# Mutating a minibinder against a phosphoglycerate mutase

The target is 2,3-bisphosphoglycerate-dependent phosphoglycerate mutase from Planococcaceae.

Target sequence: MTKIYVARHGETNWNRAGKLQGATDIPLNDAGRQQARDCGKFFHALPVEAIYTSPLRRASETAAIINEEIQVPVIELAEFRERTFGDAEGMTYEERSKVFPRKNYPHQENYKVFRKRLIAGLKKIHEQYPVGEVALIAHGAVIHTLFQIVENDDFFPQHARLSNGGVSTMVCKDGKWLLKEYNHISHLQK

Starting minibinder, 89 residues: MKRYRVAVVFYKLGGEYYAFAAIRDLEDDDEEQNYDEYPLETSDDEDVMEELKKRLKGKFKVVRAKPYGENAEILQFDLDEDEVPILLQ

The two are predicted to dock like this:
């Protein structure tokens, strides 16, 4: 059985400002680094064998800070980088709602392409750890789409809240994925 | 045939409970699942959420009820155009 603890990267200043980030490579802020340390304490108690991470700074920095506690291999997978949102990157929800009322953002990554690379990423993790527990540090749209992939496409609303540093758990048994827990936050300060 | 698929999502985050509706127009054939989201309730009292669930189940036929992990549940409804505003009240 493969178990993946999926964590959303720590807070950035663009999270604080409500700005859409996508491929824009914004680093963690001080709160984000603290959230990563809190995640490290959370993972320290778990039999995590490796950390997979998006290569974007906010995710890779979160992974590096977590790994100060658990000292396991850290593996970057480009498959888990955030969906690009093109011309909407840097806009608040209000701004992009006015400019793009139908949410068709110019130069946004095609959804089928995005979904396909996430499936490929899950397959890579499952093949390397067919039995084992790993962490995955990723992003809001990635995590929501992973839930849709693992639970069936009927829908899980993409806008359901995912806290920075929040941890969700997915398991794969006999080739079938299941969402075990959604957005666990008891380890986070506040 | 009903035109709208509505998921009402109930979840706990920290010490608070949330409910919102996600509405998909079934006549929209966009390859990406597009839907509008509407907040329904936020409370630190679980009984407020249980009362909302009872009210929705009493007014509309539940097409699917599905837990998502240990802290979330989705109730799915297929509604026509005049039922959607009633659910959102």

All structures here are computed, so read every effect on binding as a prediction rather than a measurement.

1. N71V replaces a binder loop asparagine that rests against the target's Tyr182 and hydrogen bonds to its backbone. The predicted effect on binding is an impairment, so the starting design stays. The variant has no reliably modeled position on the target. Valine's side chain cannot form hydrogen bonds, and its branched shape may also suit the loop poorly.

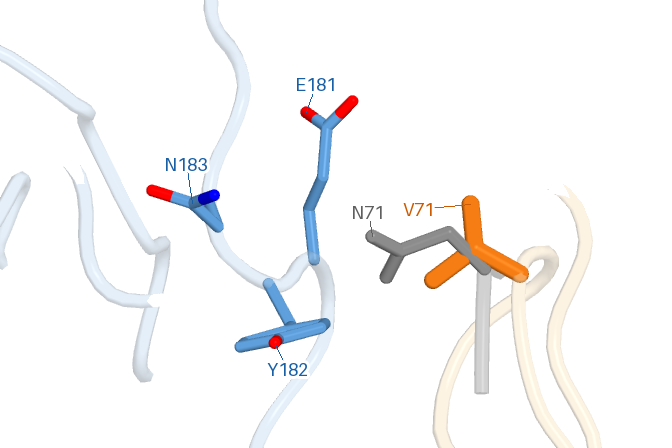
N71V is shown with the old side chain in gray, the new one in orange, and target residues Glu181, Tyr182 and Asn183 in blue. Throughout, dashed lines are the polar contacts of just the one model drawn; the text goes by what most predictions agree on, which may be fewer bonds.

2. R64K modifies the binder's fourth strand, where Arg64 has no lasting contact with the target. Predicted affinity holds steady, and the mutation is set aside. Lys64 forms a salt bridge with the target's Asp153, but such a pairing may gain little over leaving both charges in water.

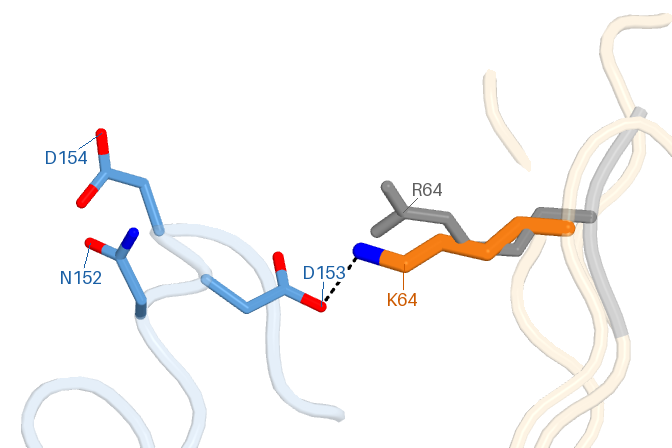
R64K is shown beside target residues Asn152, Asp153 and Asp154.

3. A22V enlarges an alanine on the binder's second strand that touches the target's Pro157. The variant is modeled to be about as good a binder as the best design so far, and alanine stays. Val22 still meets Pro157, but the binder's Tyr35 loses that proline and its Leu13 loses the target's Asn183. The added bulk seems to rearrange the packing without improving it.

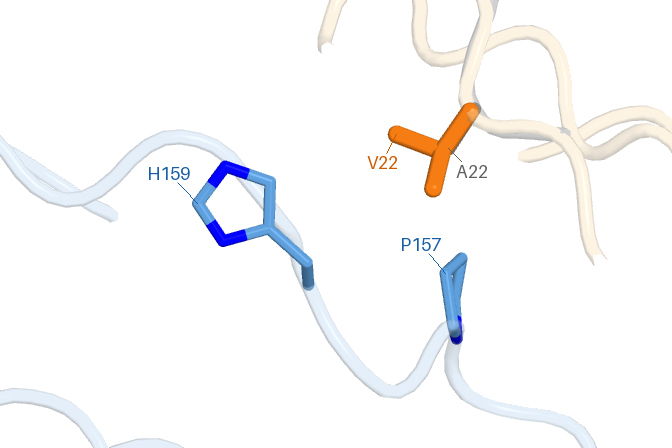
A22V is shown near target residues Pro157 and His159, with the old binder laid onto the new pose.

4. Y68S removes an aromatic ring from a binder loop, where it lies against the target's Glu151, Phe156 and Leu179. Given this mutation, the variant is expected to fall short of the best design so far, and it is dropped. No dependable bound arrangement emerges. Serine is probably too small to cover the largely nonpolar patch under the ring.

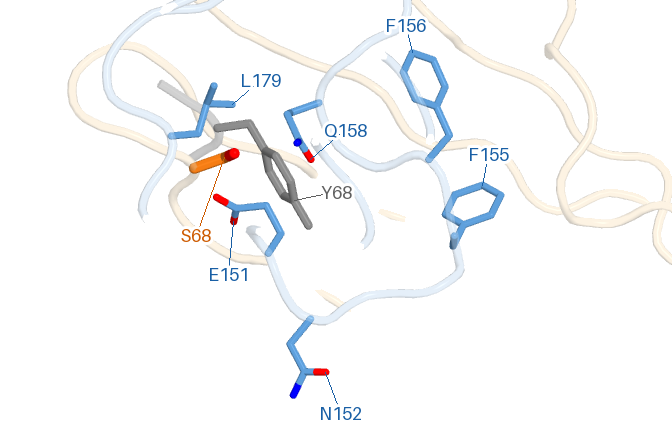
Y68S is shown among target residues including Glu151, Phe155, Phe156 and Leu179.

5. N71D puts an acid in place of the binder loop amide that bonds to the backbone of the target's Tyr182. The binder bearing it is predicted to stick less well than the best design so far, so Asn71 stays. The variant's placement is uncertain. Aspartate has nearly the same shape as asparagine, which points to the new charge or the missing hydrogen bond donor as the cause.

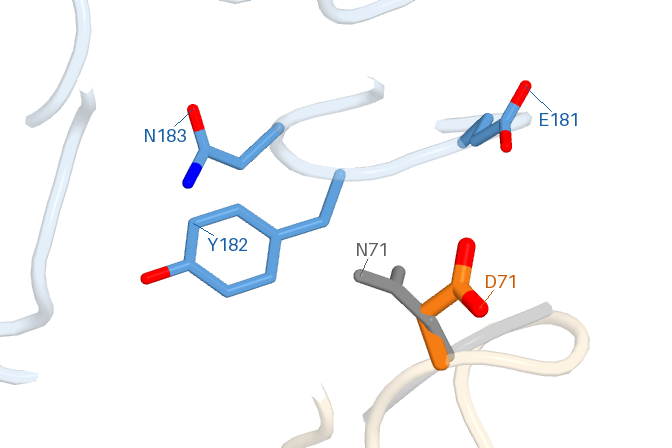
N71D is shown near target residues Glu181, Tyr182 and Asn183, with the variant laid onto the earlier design's pose.

6. E31Q neutralizes a binder loop glutamate that forms a salt bridge with the target's Lys112. In the prediction, this binder roughly matches the best design so far, and the mutation is not kept. Gln31 finds no steady partner, while the binder's Gln33 and Lys66 settle against the target's Tyr111 and Glu151, respectively. Either the bridge is worth little or these contacts make up for it.

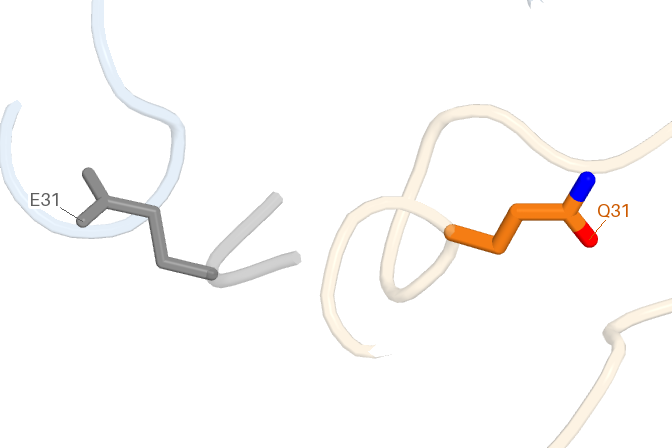
E31Q is shown with the old binder laid onto the new pose and no target residue near enough to draw.

7. N71L swaps the binder's loop asparagine, which touches and bonds to the target's Tyr182, for a hydrophobic residue of similar size. The computed result is a probable loss of affinity, and leucine is rejected. The complex cannot be modeled with confidence. Together with valine and aspartate, this suggests that the position favors a neutral, polar amide, whether for bonding or for shaping the loop.

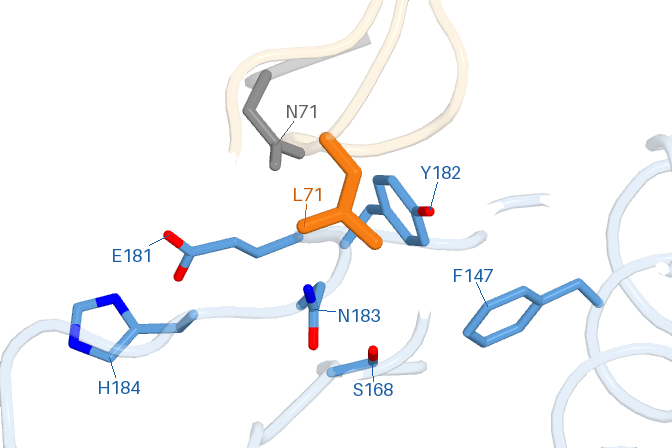
N71L is shown near target residues including Phe147, Tyr182 and Asn183, with the variant laid onto the earlier design's pose.

8. Y11F takes the hydroxyl off a tyrosine on the binder's first strand that leans on the target's Tyr182. Modeled affinity stays about level, and tyrosine is retained. Phe11 keeps that contact and also reaches the target's Arg161, so the hydroxyl appears to contribute little here.

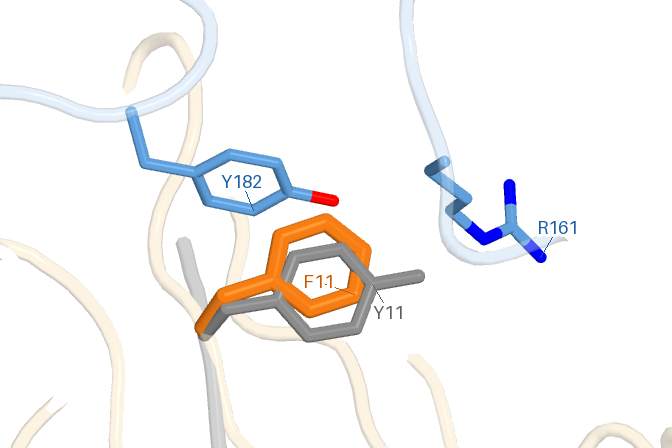
Y11F is shown with target residues Arg161 and Tyr182.

9. Q33P places proline in a binder loop where glutamine only grazes the target's Asp154. The variant is predicted to be a better binder than the best design so far, and it takes over that role. Pro33 rests on the target's Tyr111. The binder's Arg64 gains a salt bridge and its Tyr68 a hydrogen bond, both to the target's Glu151, although its Glu70 and Asn71 lose bonds to the target backbone. Proline packs well against aromatic rings and may also stiffen the loop.

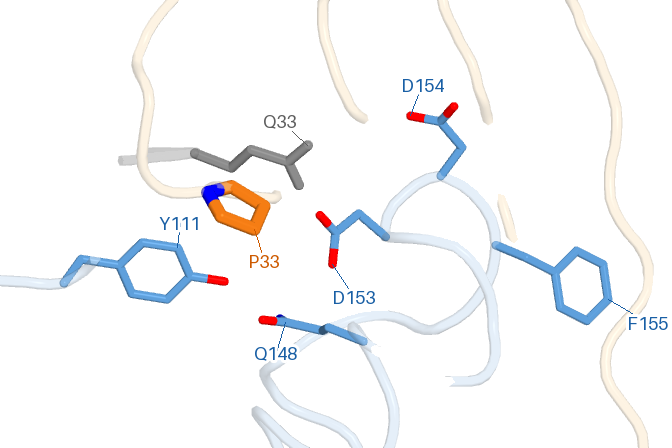
Q33P is shown with target residues including Tyr111, Asp153 and Asp154.

10. A72L, added on top of Q33P, lengthens an alanine on the binder's fifth strand that touches the target's Tyr182. With it, the variant is expected to surpass the best design so far, and it is carried forward. Leu72 keeps the same partner, probably burying more nonpolar surface. Other contacts shift too: the binder's Phe20 and Glu37 gain interactions with the target's His159, and its Tyr11 moves from the target's Arg161 to Ala160.

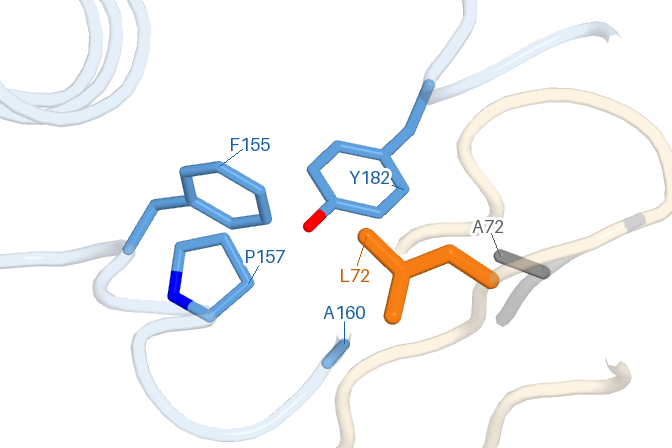
A72L is shown among target residues Phe155, Pro157, Ala160 and Tyr182.

11. E32D shortens a binder loop glutamate that pairs with the target's Arg83 and lies against its Tyr111. The resulting binder is modeled to hold the target less well than the best design so far, so Glu32 stays. Asp32 keeps both interactions, leaving the loss unexplained by contacts alone. The shorter side chain may reach its partners with poorer geometry.

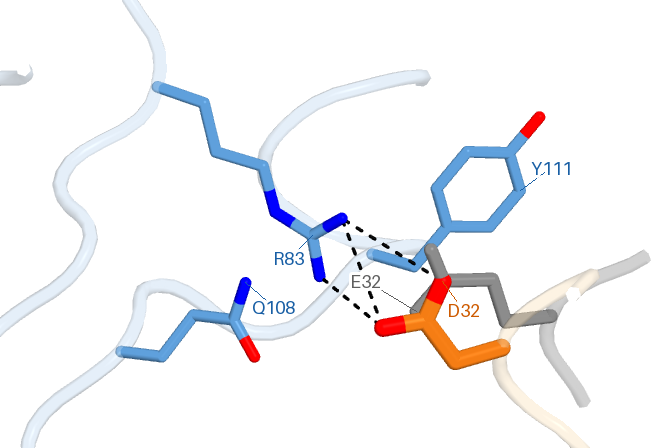
E32D is shown beside target residues Arg83, Gln108 and Tyr111.

12. E37Q removes a charge from the binder's third strand, where Glu37 touches the target's His159 and hydrogen bonds to both its side chain and its backbone. This binder is predicted to match the best design so far and is not adopted. Gln37 gives up the backbone bond but keeps the rest, which suggests that the charge is dispensable.

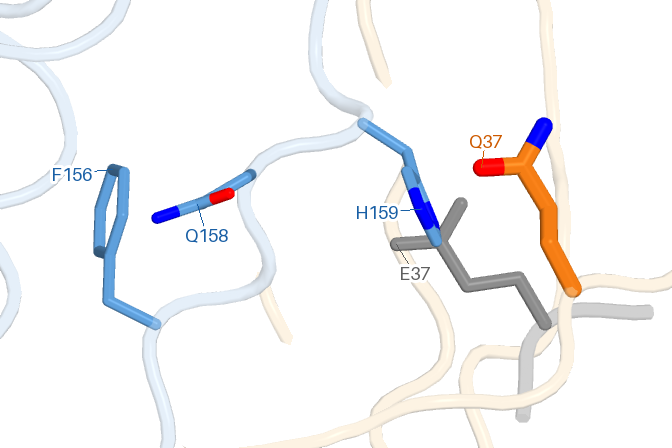
E37Q is shown with target residues Phe156, Gln158 and His159.

13. Q76K adds a positive charge to the binder's fifth strand, where glutamine now just brushes the target's Asp154. The prediction is a probable wash, and Gln76 remains. Lys76 forms a salt bridge with the target's Asp153 and a hydrogen bond to the backbone of its Phe155. The cost of pulling lysine out of water may cancel those gains.

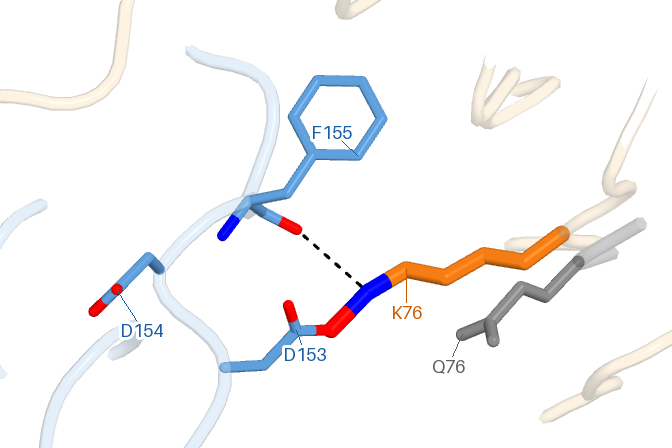
Q76K is shown next to target residues Asp153, Asp154 and Phe155.

14. Y11Q trades the ring on the binder's first strand, now against the target's Ala160, for a flexible amide. Predicted affinity rises, and the mutation joins Q33P + A72L. Gln11 lies along the target's Arg161 and hydrogen bonds to its backbone. The binder's Tyr18 also reaches Arg161, and its Ala7 meets the target's Pro157. Phenylalanine touched Arg161 without benefit in the starting design, so the backbone bond is a plausible source of the gain.

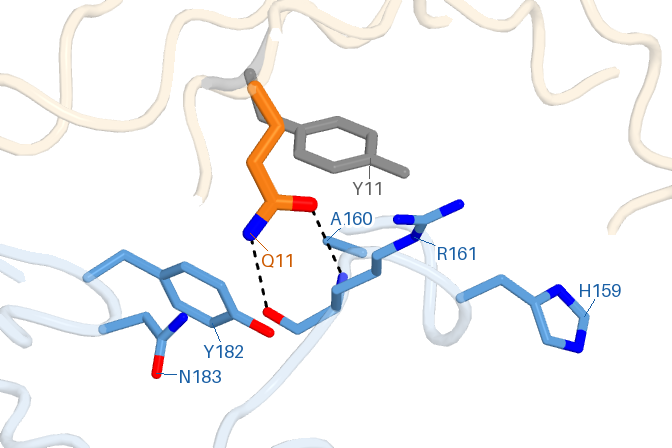
Y11Q is shown with target residues including Ala160, Arg161 and Tyr182.

15. Y68N replaces the binder loop tyrosine that now covers the target's Glu151 and Leu179, hydrogen bonds to Glu151, and pairs backbone to backbone with the target's Tyr182. The binder bearing it is predicted to stick far worse than the best design so far, and it is discarded. Asn68 retains only Leu179, and the binder's Gly69 loses its backbone bond to the target's Lys180. The ring apparently helps hold the two backbones together.

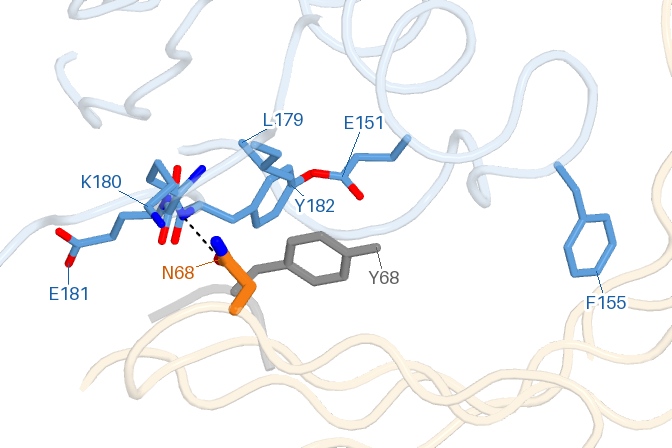
Y68N is shown among target residues including Glu151, Leu179, Lys180 and Tyr182.

16. Y68D substitutes a short acid for the same binder tyrosine, with its contacts to the target's Glu151, Leu179 and Tyr182. In the model, this binder underperforms the best design so far by a wide margin, so Tyr68 stays. Asp68 has no stable contact, and the binder's Glu70 ends up near the like charge of the target's Glu181. Repulsion may contribute, but serine and asparagine also fare worse, making the missing ring the likely common cause.

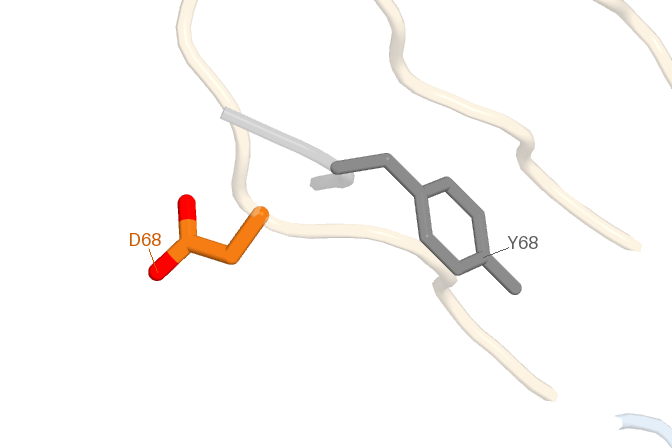
Y68D is shown with the old binder laid onto the new pose and no target residue within drawing range.

17. N34S shrinks a binder loop asparagine that makes only glancing contact with the target's Gln158. The computed effect is probably neutral, and Asn34 is kept. Ser34 has no consistent partner on the target, but there seems to have been little to lose.

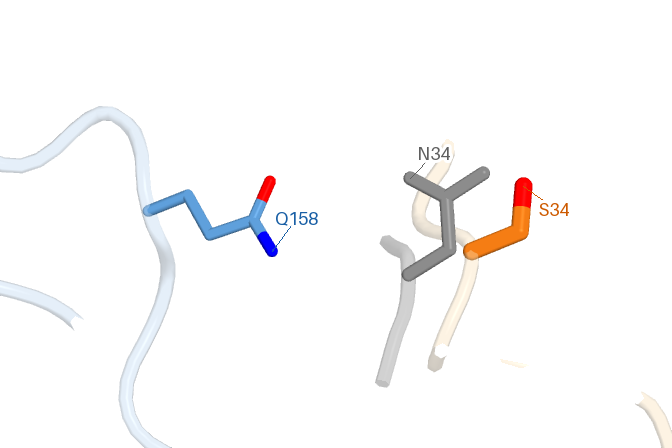
N34S is shown beside target residue Gln158.

18. A7L extends an alanine on the binder's first strand that touches the target's Pro157. Modeled affinity goes up, and the mutation is kept. Leu7 spans the target's Phe155, Phe156 and Pro157, probably filling hydrophobic space that alanine leaves open. The binder's Asn34 and the backbone of its Tyr35 also gain hydrogen bonds to the target's Gln158, and its Lys66 comes against Phe155.

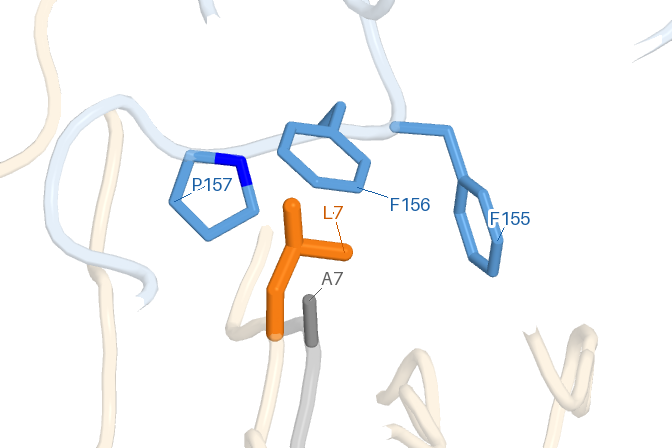
A7L is shown with target residues Phe155, Phe156 and Pro157.

The best design overall carries A7L + Y11Q + Q33P + A72L. It is predicted to bind far better than the starting design, and its interface is modeled with confidence.

Final sequence: MKRYRVLVVFQKLGGEYYAFAAIRDLEDDDEEPNYDEYPLETSDDEDVMEELKKRLKGKFKVVRAKPYGENLEILQFDLDEDEVPILLQ

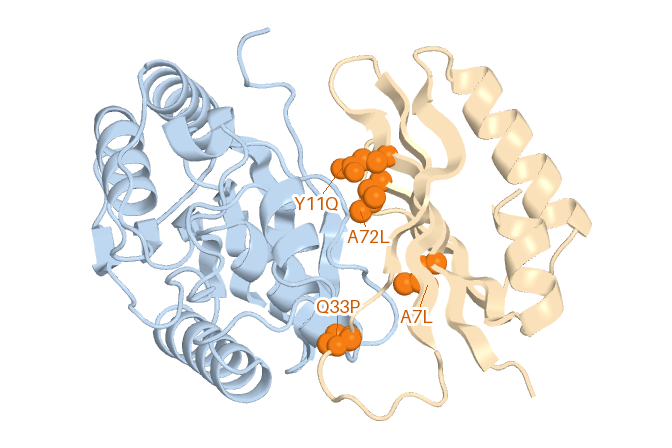
The whole final complex is shown with the target in pale blue, the binder in pale orange, and the side chains that differ from the start as orange spheres.

Against this target, the predictions favor hydrophobic cover for its Phe155, Phe156, Pro157 and Tyr182. Leucines at binder positions 7 and 72 provide it, alongside Val9 and Ile74. Extra bulk does not help everywhere, since valine at position 22 brings no predicted gain. The binder's Tyr68 appears to anchor the interface by combining broad packing with a hydrogen bond to the target's Glu151, while its backbone and that of Gly69 pair with the target's Tyr182 and Lys180.

Around that core, the models prefer neutral amides at binder positions 11 and 71, where glutamine and asparagine bond to the target backbone at Arg161 and Asn183 in the final design. They also favor proline at position 33 against the target's Tyr111, and the full reach of glutamate at position 32 toward its Arg83.

The predictions argue against small polar or acidic residues at binder position 68, valine, leucine or aspartate at 71, and aspartate at 32. New salt bridges to the target's Asp153, whether from position 64 or 76, leave expected affinity about where it was.